Design review of a minibinder against a DPANN LamG domain-containing protein

The target is a LamG domain-containing protein from the DPANN group.

Target sequence: MQIGVKEQHIEDLTKNTQMNVEEGSITFWIDVNKVKYNDNQATILLNWGNKDGSLFIVKDSDNKLKFFHVYYGFGRTDAEIDVRDLSSGEKHMVAVTWSVPKKEINLYIDGGKRKVKSLIKY

Starting binder sequence: MKLINLEEVSEELRNQAVAFVKRKLGLSDDDAVKLDKKVSVYKGAETTFIYFGIEYISKETGKKEIAIALVVSEDDTPKFHLLLGSLQ

Modelled complex:
Amino acid sequence: MQIGVKEQHIEDLTKNTQMNVEEGSITFWIDVNKVKYNDNQATILLNWGNKDGSLFIVKDSDNKLKFFHVYYGFGRTDAEIDVRDLSSGEKHMVAVTWSVPKKEINLYIDGGKRKVKSLIKY
Amino acid sequence: MKLINLEEVSEELRNQAVAFVKRKLGLSDDDAVKLDKKVSVYKGAETTFIYFGIEYISKETGKKEIAIALVVSEDDTPKFHLLLGSLQ
């Protein structure tokens, strides 16, 4: 698993976890001053894949935080939230969940202060 | 994010987390699991995230392994997910 801003560290309890395109969740903190949310530049925060699919989290050049769920051979589902007014001067919590059986992905910022659900169609 | 004792979490939620993990890992109701005595909680404005560590014996390896159940709770309605990654 790769987090694009800084050296990646997964908690020891999840160290041996394999990527599962069917369902799962990931949470992490963006530390103070590690991301500029209004700089019109793309910053990759997560790039994690295997033979079945890929998960991407990016603060994109349109200043939106985006979660992409990619299932090879089936399709891609996107969730995005405008973050241009998010302050770099404080930590922010990011959580994503996905479930192909339940046909949804979710993106949460700061405990749901900003959140979005997208429908999986595959 | 706050670390609390397992006893501070309702017995109902603990039982639901155990049942969820057993179902996802293909364990029977009779298979023993051990909940971590510490629970991580992030209480946000609209959503609370609760992390249960659950130790079990893998049927594939015969070794002790840990699964983390993430509870995403909104309007007192818990939704359960396996946690595949967490970074500090």

All structures and binding outcomes here are in silico predictions, based on how a model judges the interface, and none is measured.

The first variant, Glu74Lys, is predicted to weaken binding sharply. In the parent, Glu74 sits on the binder's fourth strand and forms a salt bridge with target Lys115. The edit turns that attraction into a meeting of like charges, a likely reason for the loss, although the model cannot place the variant reliably enough to show its contacts. Glu74 stays.

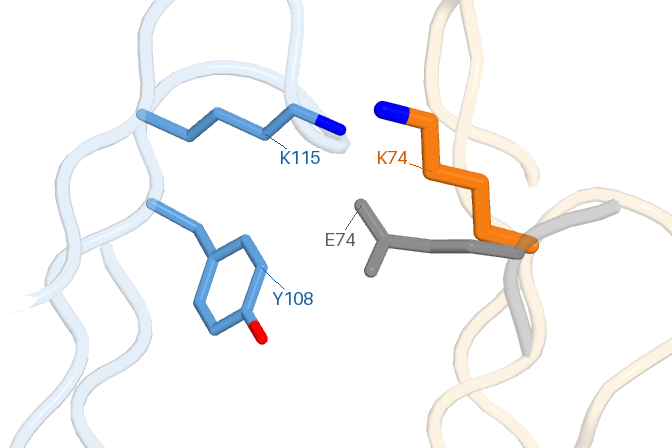
Glu74Lys laid onto the parent's pose near target Tyr108 and Lys115, with the old side chain gray, the new one orange and target residues blue. The close-ups each come from a single predicted structure, whose polar contacts are dashed; the description keeps to bonds found in a majority of the models.

With Gly85Ser, the modelled interaction gets weaker. Gly85 lies in the binder's C-terminal loop, where it makes a backbone hydrogen bond with the backbone of target Thr27, while the serine holds no lasting contact. Glycine can adopt conformations that are costly for other residues, so even a small side chain may disturb the path of the loop here. The edit is dropped.

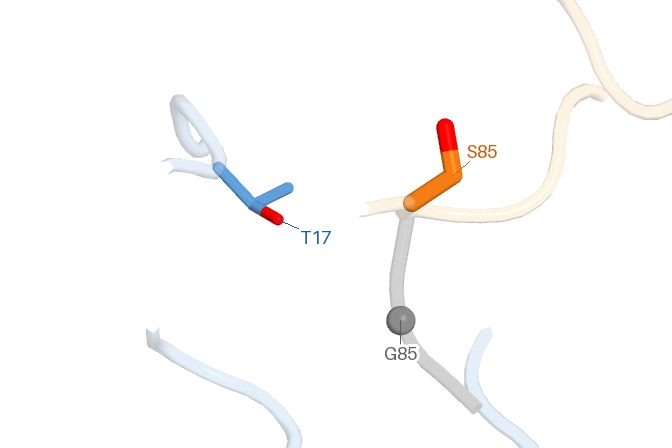
Gly85Ser near target Thr17, with the parent laid onto the variant's pose.

Leu83Asn, in the same loop, has a negative predicted effect. The leucine packs against target Ser25 and Ile26, and the asparagine trades this for a hydrogen bond to target Thr27. The whole pose shifts. Binder Asp36 reaches target Met1 and Ile3, and binder Thr47 swaps its backbone bond with target Gly111 for a hydrogen bond to target Lys115. Binder Ile68 and Leu84 lose target Leu13 and Asn20, respectively. The new contacts apparently do not repay the lost nonpolar packing, and the parent keeps Leu83.

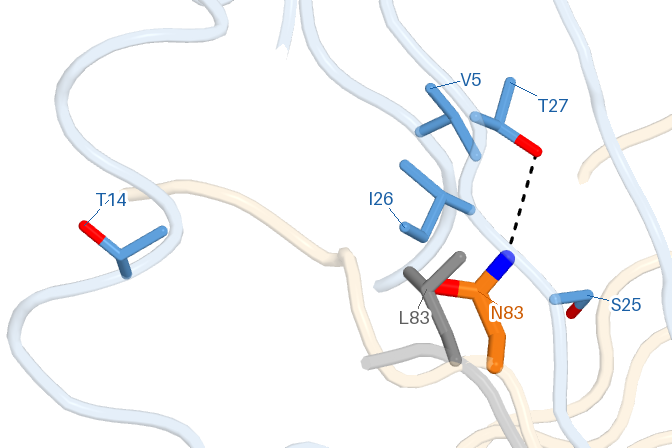
Leu83Asn with target Val5, Thr14, Ser25, Ile26 and Thr27.

Leu87Thr leaves predicted binding essentially unchanged. Near the end of the binder, Leu87 packs on target Phe28 and bonds backbone to backbone with target Thr27. Threonine keeps the backbone bond but turns to target Gln2 and Ile3, packing on them and hydrogen bonding to their backbone. One set of contacts seems to be worth about as much as the other, and the edit is not carried forward.

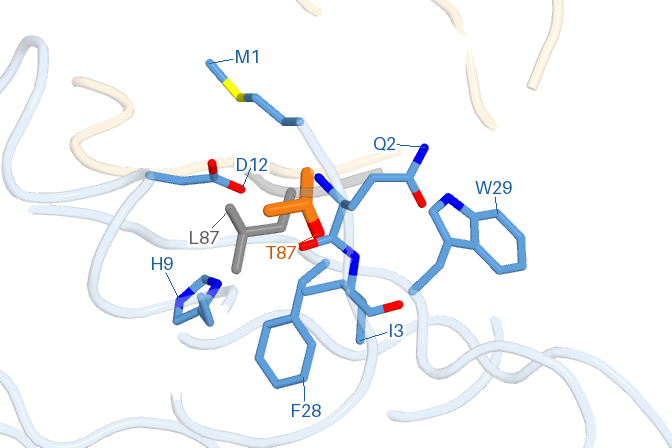
Leu87Thr among target residues including Gln2, Ile3, Phe28 and Trp29.

For Phe49Arg, the predicted effect is strongly negative. From the binder's third strand, Phe49 rests on a largely nonpolar patch formed by target Met93, Ala95, Tyr108 and Gly111. No dependable pose emerges for the variant. Arginine probably fails because it removes a flat hydrophobic ring and brings a charge to a patch with no acidic partner. Phe49 is retained.

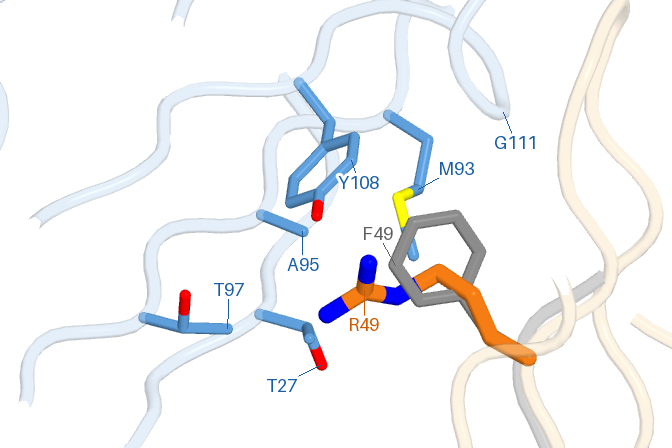
Phe49Arg laid onto the parent's pose, with target residues including Met93, Ala95, Tyr108 and Gly111.

Leu84Lys is predicted to weaken binding by a wide margin. In the parent, this loop leucine nestles among target Thr17, Asn20, Gly24, Trp48 and Trp98, while its backbone bonds with that of target Ser25. The variant's placement is too uncertain to read. Burying a charged amine beside the tryptophans would mean stripping away its water, which plausibly accounts for the result. The leucine stays.

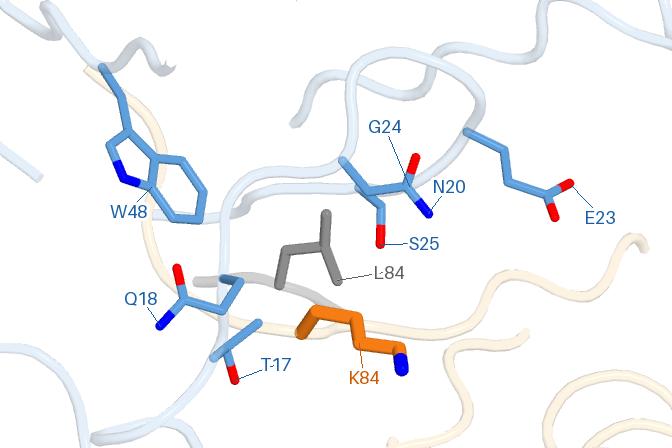
Leu84Lys laid onto the parent's pose, with target residues including Thr17, Asn20, Gly24 and Trp48.

Ile66Met makes no appreciable difference to the modelled interaction. Ile66, on the binder's fourth strand, touches target Leu13. The more flexible methionine does not hold that contact, while binder Ser86 picks up packing on target Ile10. Either the Leu13 contact from this position matters little or the gain offsets it. The parent is unchanged.

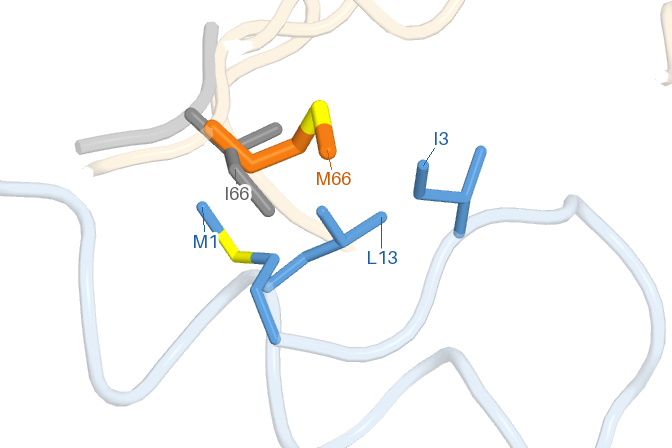
Ile66Met with target Met1, Ile3 and Leu13.

With Tyr51Arg, the modelled interaction gets much weaker. Tyr51, on the binder's third strand, both packs on target Thr27 and hydrogen bonds to it. Arginine keeps a hydrogen bond and adds a salt bridge with target Glu7, but the packing goes, as do the contacts of binder Ile68 with target Leu13 and binder Leu84 with target Thr17. This suggests that the ring helps seat the surrounding interface in a way that an extra charge pair cannot replace. The edit is rejected.

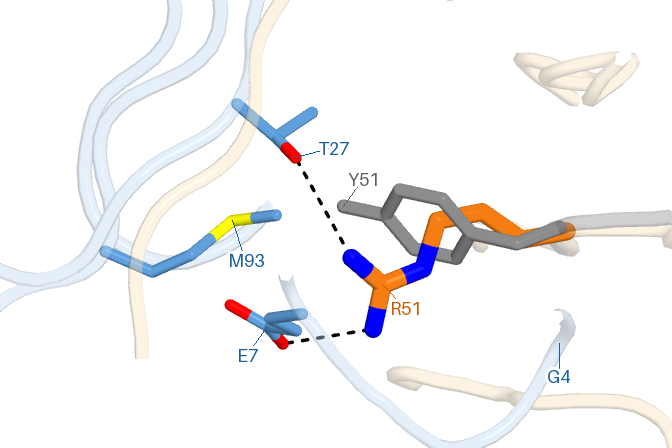
Tyr51Arg with target Gly4, Glu7, Thr27 and Met93.

Tyr51Ala is predicted to weaken binding as well, though less severely. Alanine is too short to reach target Thr27. Binder Leu83 now packs there, but binder Ile68 again loses target Leu13. Both edits at this position point to the value of the ring's packing, and arginine may pay a further price for bringing a long, charged side chain into the interface. Tyr51 remains.

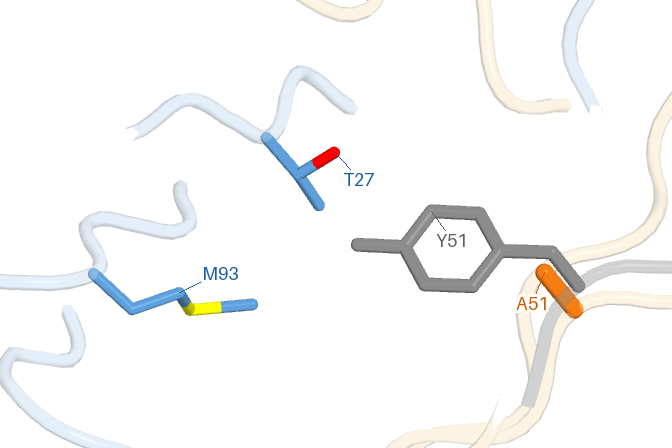
Tyr51Ala with target Thr27 and Met93.

The predicted effect of Leu82Tyr is negative. This position on the binder's fifth strand meets the target through its backbone, hydrogen bonding with Ser25, and tyrosine preserves those bonds without adding anything. The contacts do not explain the decline. The parent keeps Leu82.

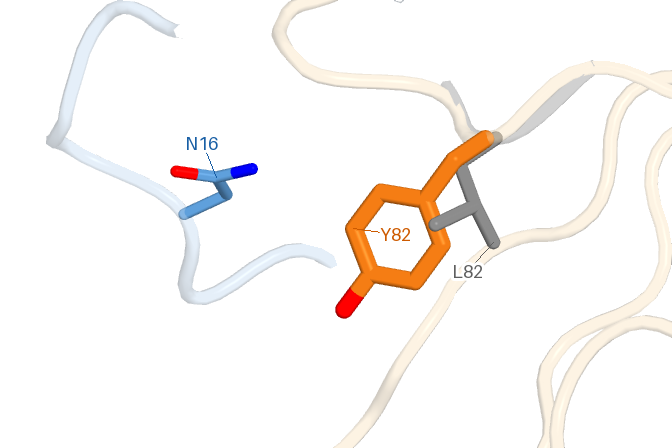
Leu82Tyr near target Asn16.

Ser86Pro is predicted to strengthen binding. Ser86, in the C-terminal loop, packs on target Glu11, whereas the proline has no steady partner in this variant. Its neighbours rearrange: binder Leu87 moves from target Phe28 to Trp48, and binder Leu84 loses target Thr17. Proline restricts the backbone, so the gain may come from holding the loop in a shape that brings a leucine against the tryptophan. This variant becomes the parent.

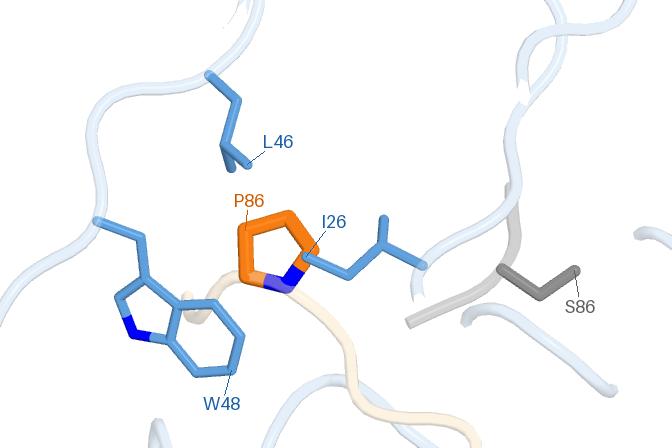
Ser86Pro near target Ile26, Leu46 and Trp48, with the earlier binder laid onto the variant's pose.

With His81Tyr, the modelled interaction gets stronger. On the binder's fifth strand, His81 packs on target Ser25 and Thr97, and the larger tyrosine keeps both while extending to target Gly24 and Lys102. Next to it, binder Lys79 packs on Lys102 and the backbone of binder Phe80 hydrogen bonds to the same target residue. Binder Met1 also reaches target Trp29. In exchange, binder Lys24 loses its packing on target Glu23, binder Thr47 its backbone bond with target Gly111, and binder Phe49 its contact with target Met93. The broader ring and the closer engagement of its strand appear to outweigh these losses. The edit joins Ser86Pro in the parent.

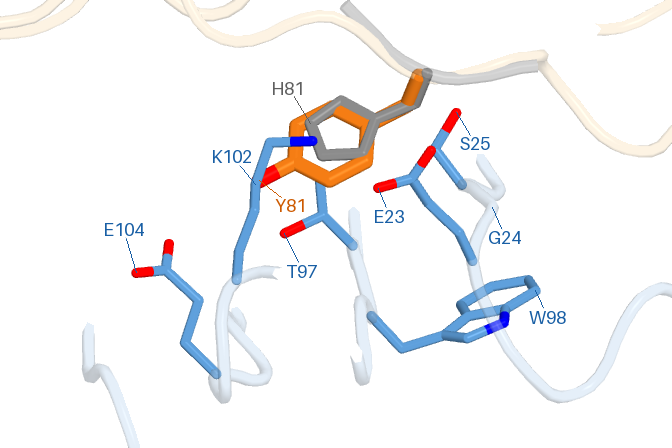
His81Tyr with target residues including Gly24, Ser25, Thr97 and Lys102.

Leu84Phe has a neutral predicted effect. In the current parent, Leu84 packs on target Met19, Ile26 and Trp98. Phenylalanine keeps Met19, Trp98 and the backbone bond with target Ser25, and exchanges Ile26 for target Gln18 and Gly24, while binder Met1 lets go of target Trp29. Set beside the lysine result, this suggests a site that needs a hydrophobic side chain but is accommodating about its shape. The leucine is kept.

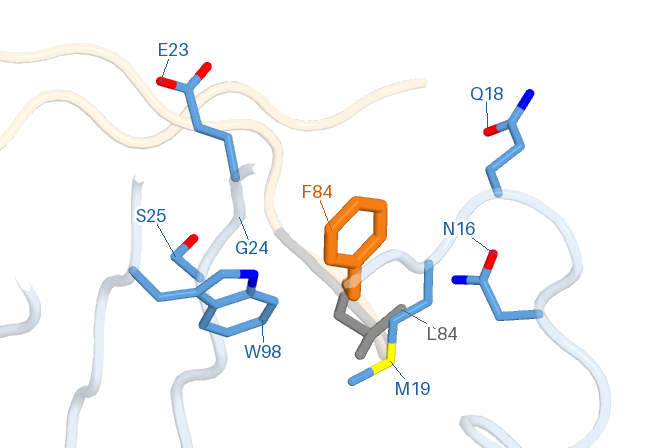
Leu84Phe with target residues including Gln18, Met19, Gly24 and Trp98.

Glu74Gly is predicted to weaken binding. Glycine cannot make the salt bridge with target Lys115, and nearby binder Val72 loses its packing on target Tyr108. Glycine may also loosen the strand. Removing the charge costs less than reversing it did on the earlier parent, which fits a useful attraction to Lys115 that lysine turned into repulsion. Glu74 is retained.

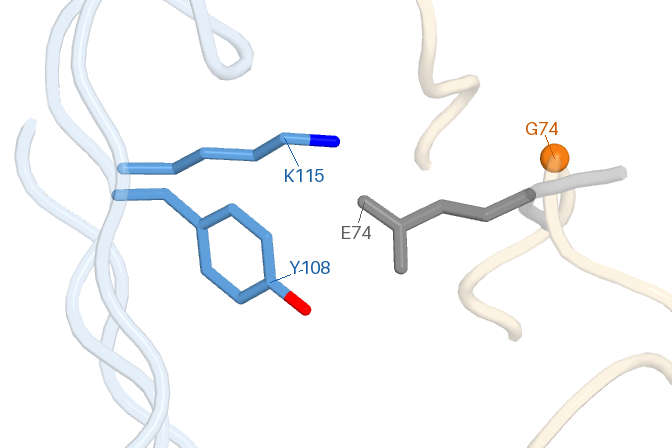
Glu74Gly with target Tyr108 and Lys115.

For Ala45Pro, the predicted effect is positive. Ala45, in the loop between the binder's second and third strands, has no lasting contact with the target. The proline ring packs on target Gly112 and Lys113. It may also stiffen the loop, which carries binder Glu46, another salt bridge partner of target Lys115. The edit is carried forward into the parent.

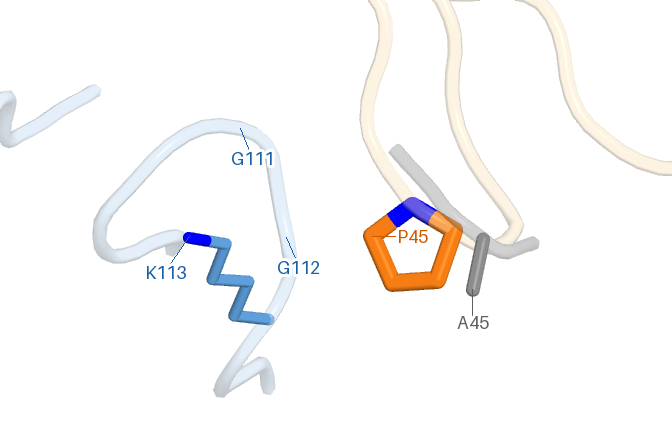
Ala45Pro with target Gly111, Gly112 and Lys113.

Ala67Glu leaves the modelled interaction about where it was. Neither alanine nor glutamate at this position on the binder's fourth strand makes a steady contact with the target, so the added charge presumably has little to act on. The edit is not adopted.

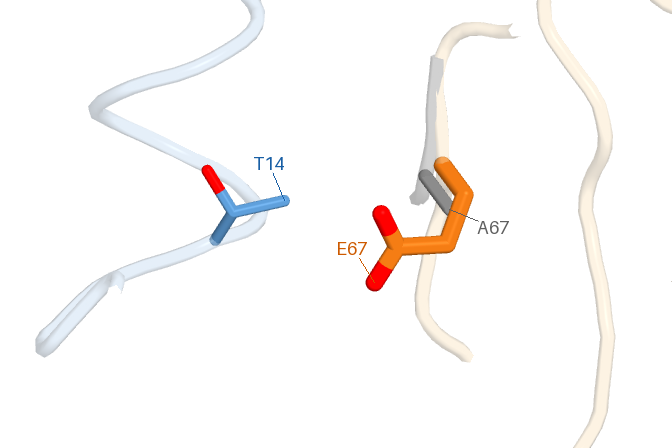
Ala67Glu near target Thr14.

The best design combines Ser86Pro, His81Tyr and Ala45Pro. It is predicted to bind much more strongly than the starting binder, and its interface is modelled with confidence.

Final binder sequence: MKLINLEEVSEELRNQAVAFVKRKLGLSDDDAVKLDKKVSVYKGPETTFIYFGIEYISKETGKKEIAIALVVSEDDTPKFYLLLGPLQ

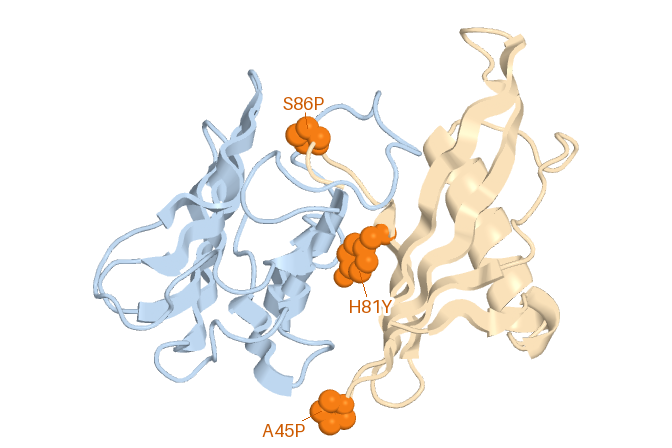
The final complex, with the target pale blue, the binder pale orange and the side chains that differ from the start shown as orange spheres.

Against this target, the predictions favor a binder that pairs its backbone with target Ser25, here through binder Leu82 and Leu84, and surrounds that pairing with nonpolar packing. Binder position 84 needs a hydrophobic side chain near target Trp98, with leucine and phenylalanine about equal, and position 83 prefers leucine to asparagine against target Ile26. Aromatic rings carry much of the rest: binder Phe49 on target Tyr108 and Gly111, binder Tyr51 on target Thr27, and binder Tyr81 across target Gly24, Ser25, Thr97 and Lys102. Binder position 74 wants an acidic side chain facing target Lys115.

In the binder's loops, the predictions favor glycine over serine at position 85 and proline at positions 45 and 86. In the final model, Pro45 packs on target Gly112 and Lys113, and Pro86 settles against target Trp48. Binder positions 66, 67 and 87 tolerate the edits tried, without gain. The edits to avoid most are those that put a positive charge at binder positions 49, 51, 74 or 84. Trimming away Tyr51 or Glu74, or placing tyrosine at position 82, also weakens predicted binding, and a new hydrogen bond or salt bridge is a poor trade where it costs packing at positions 51 or 83.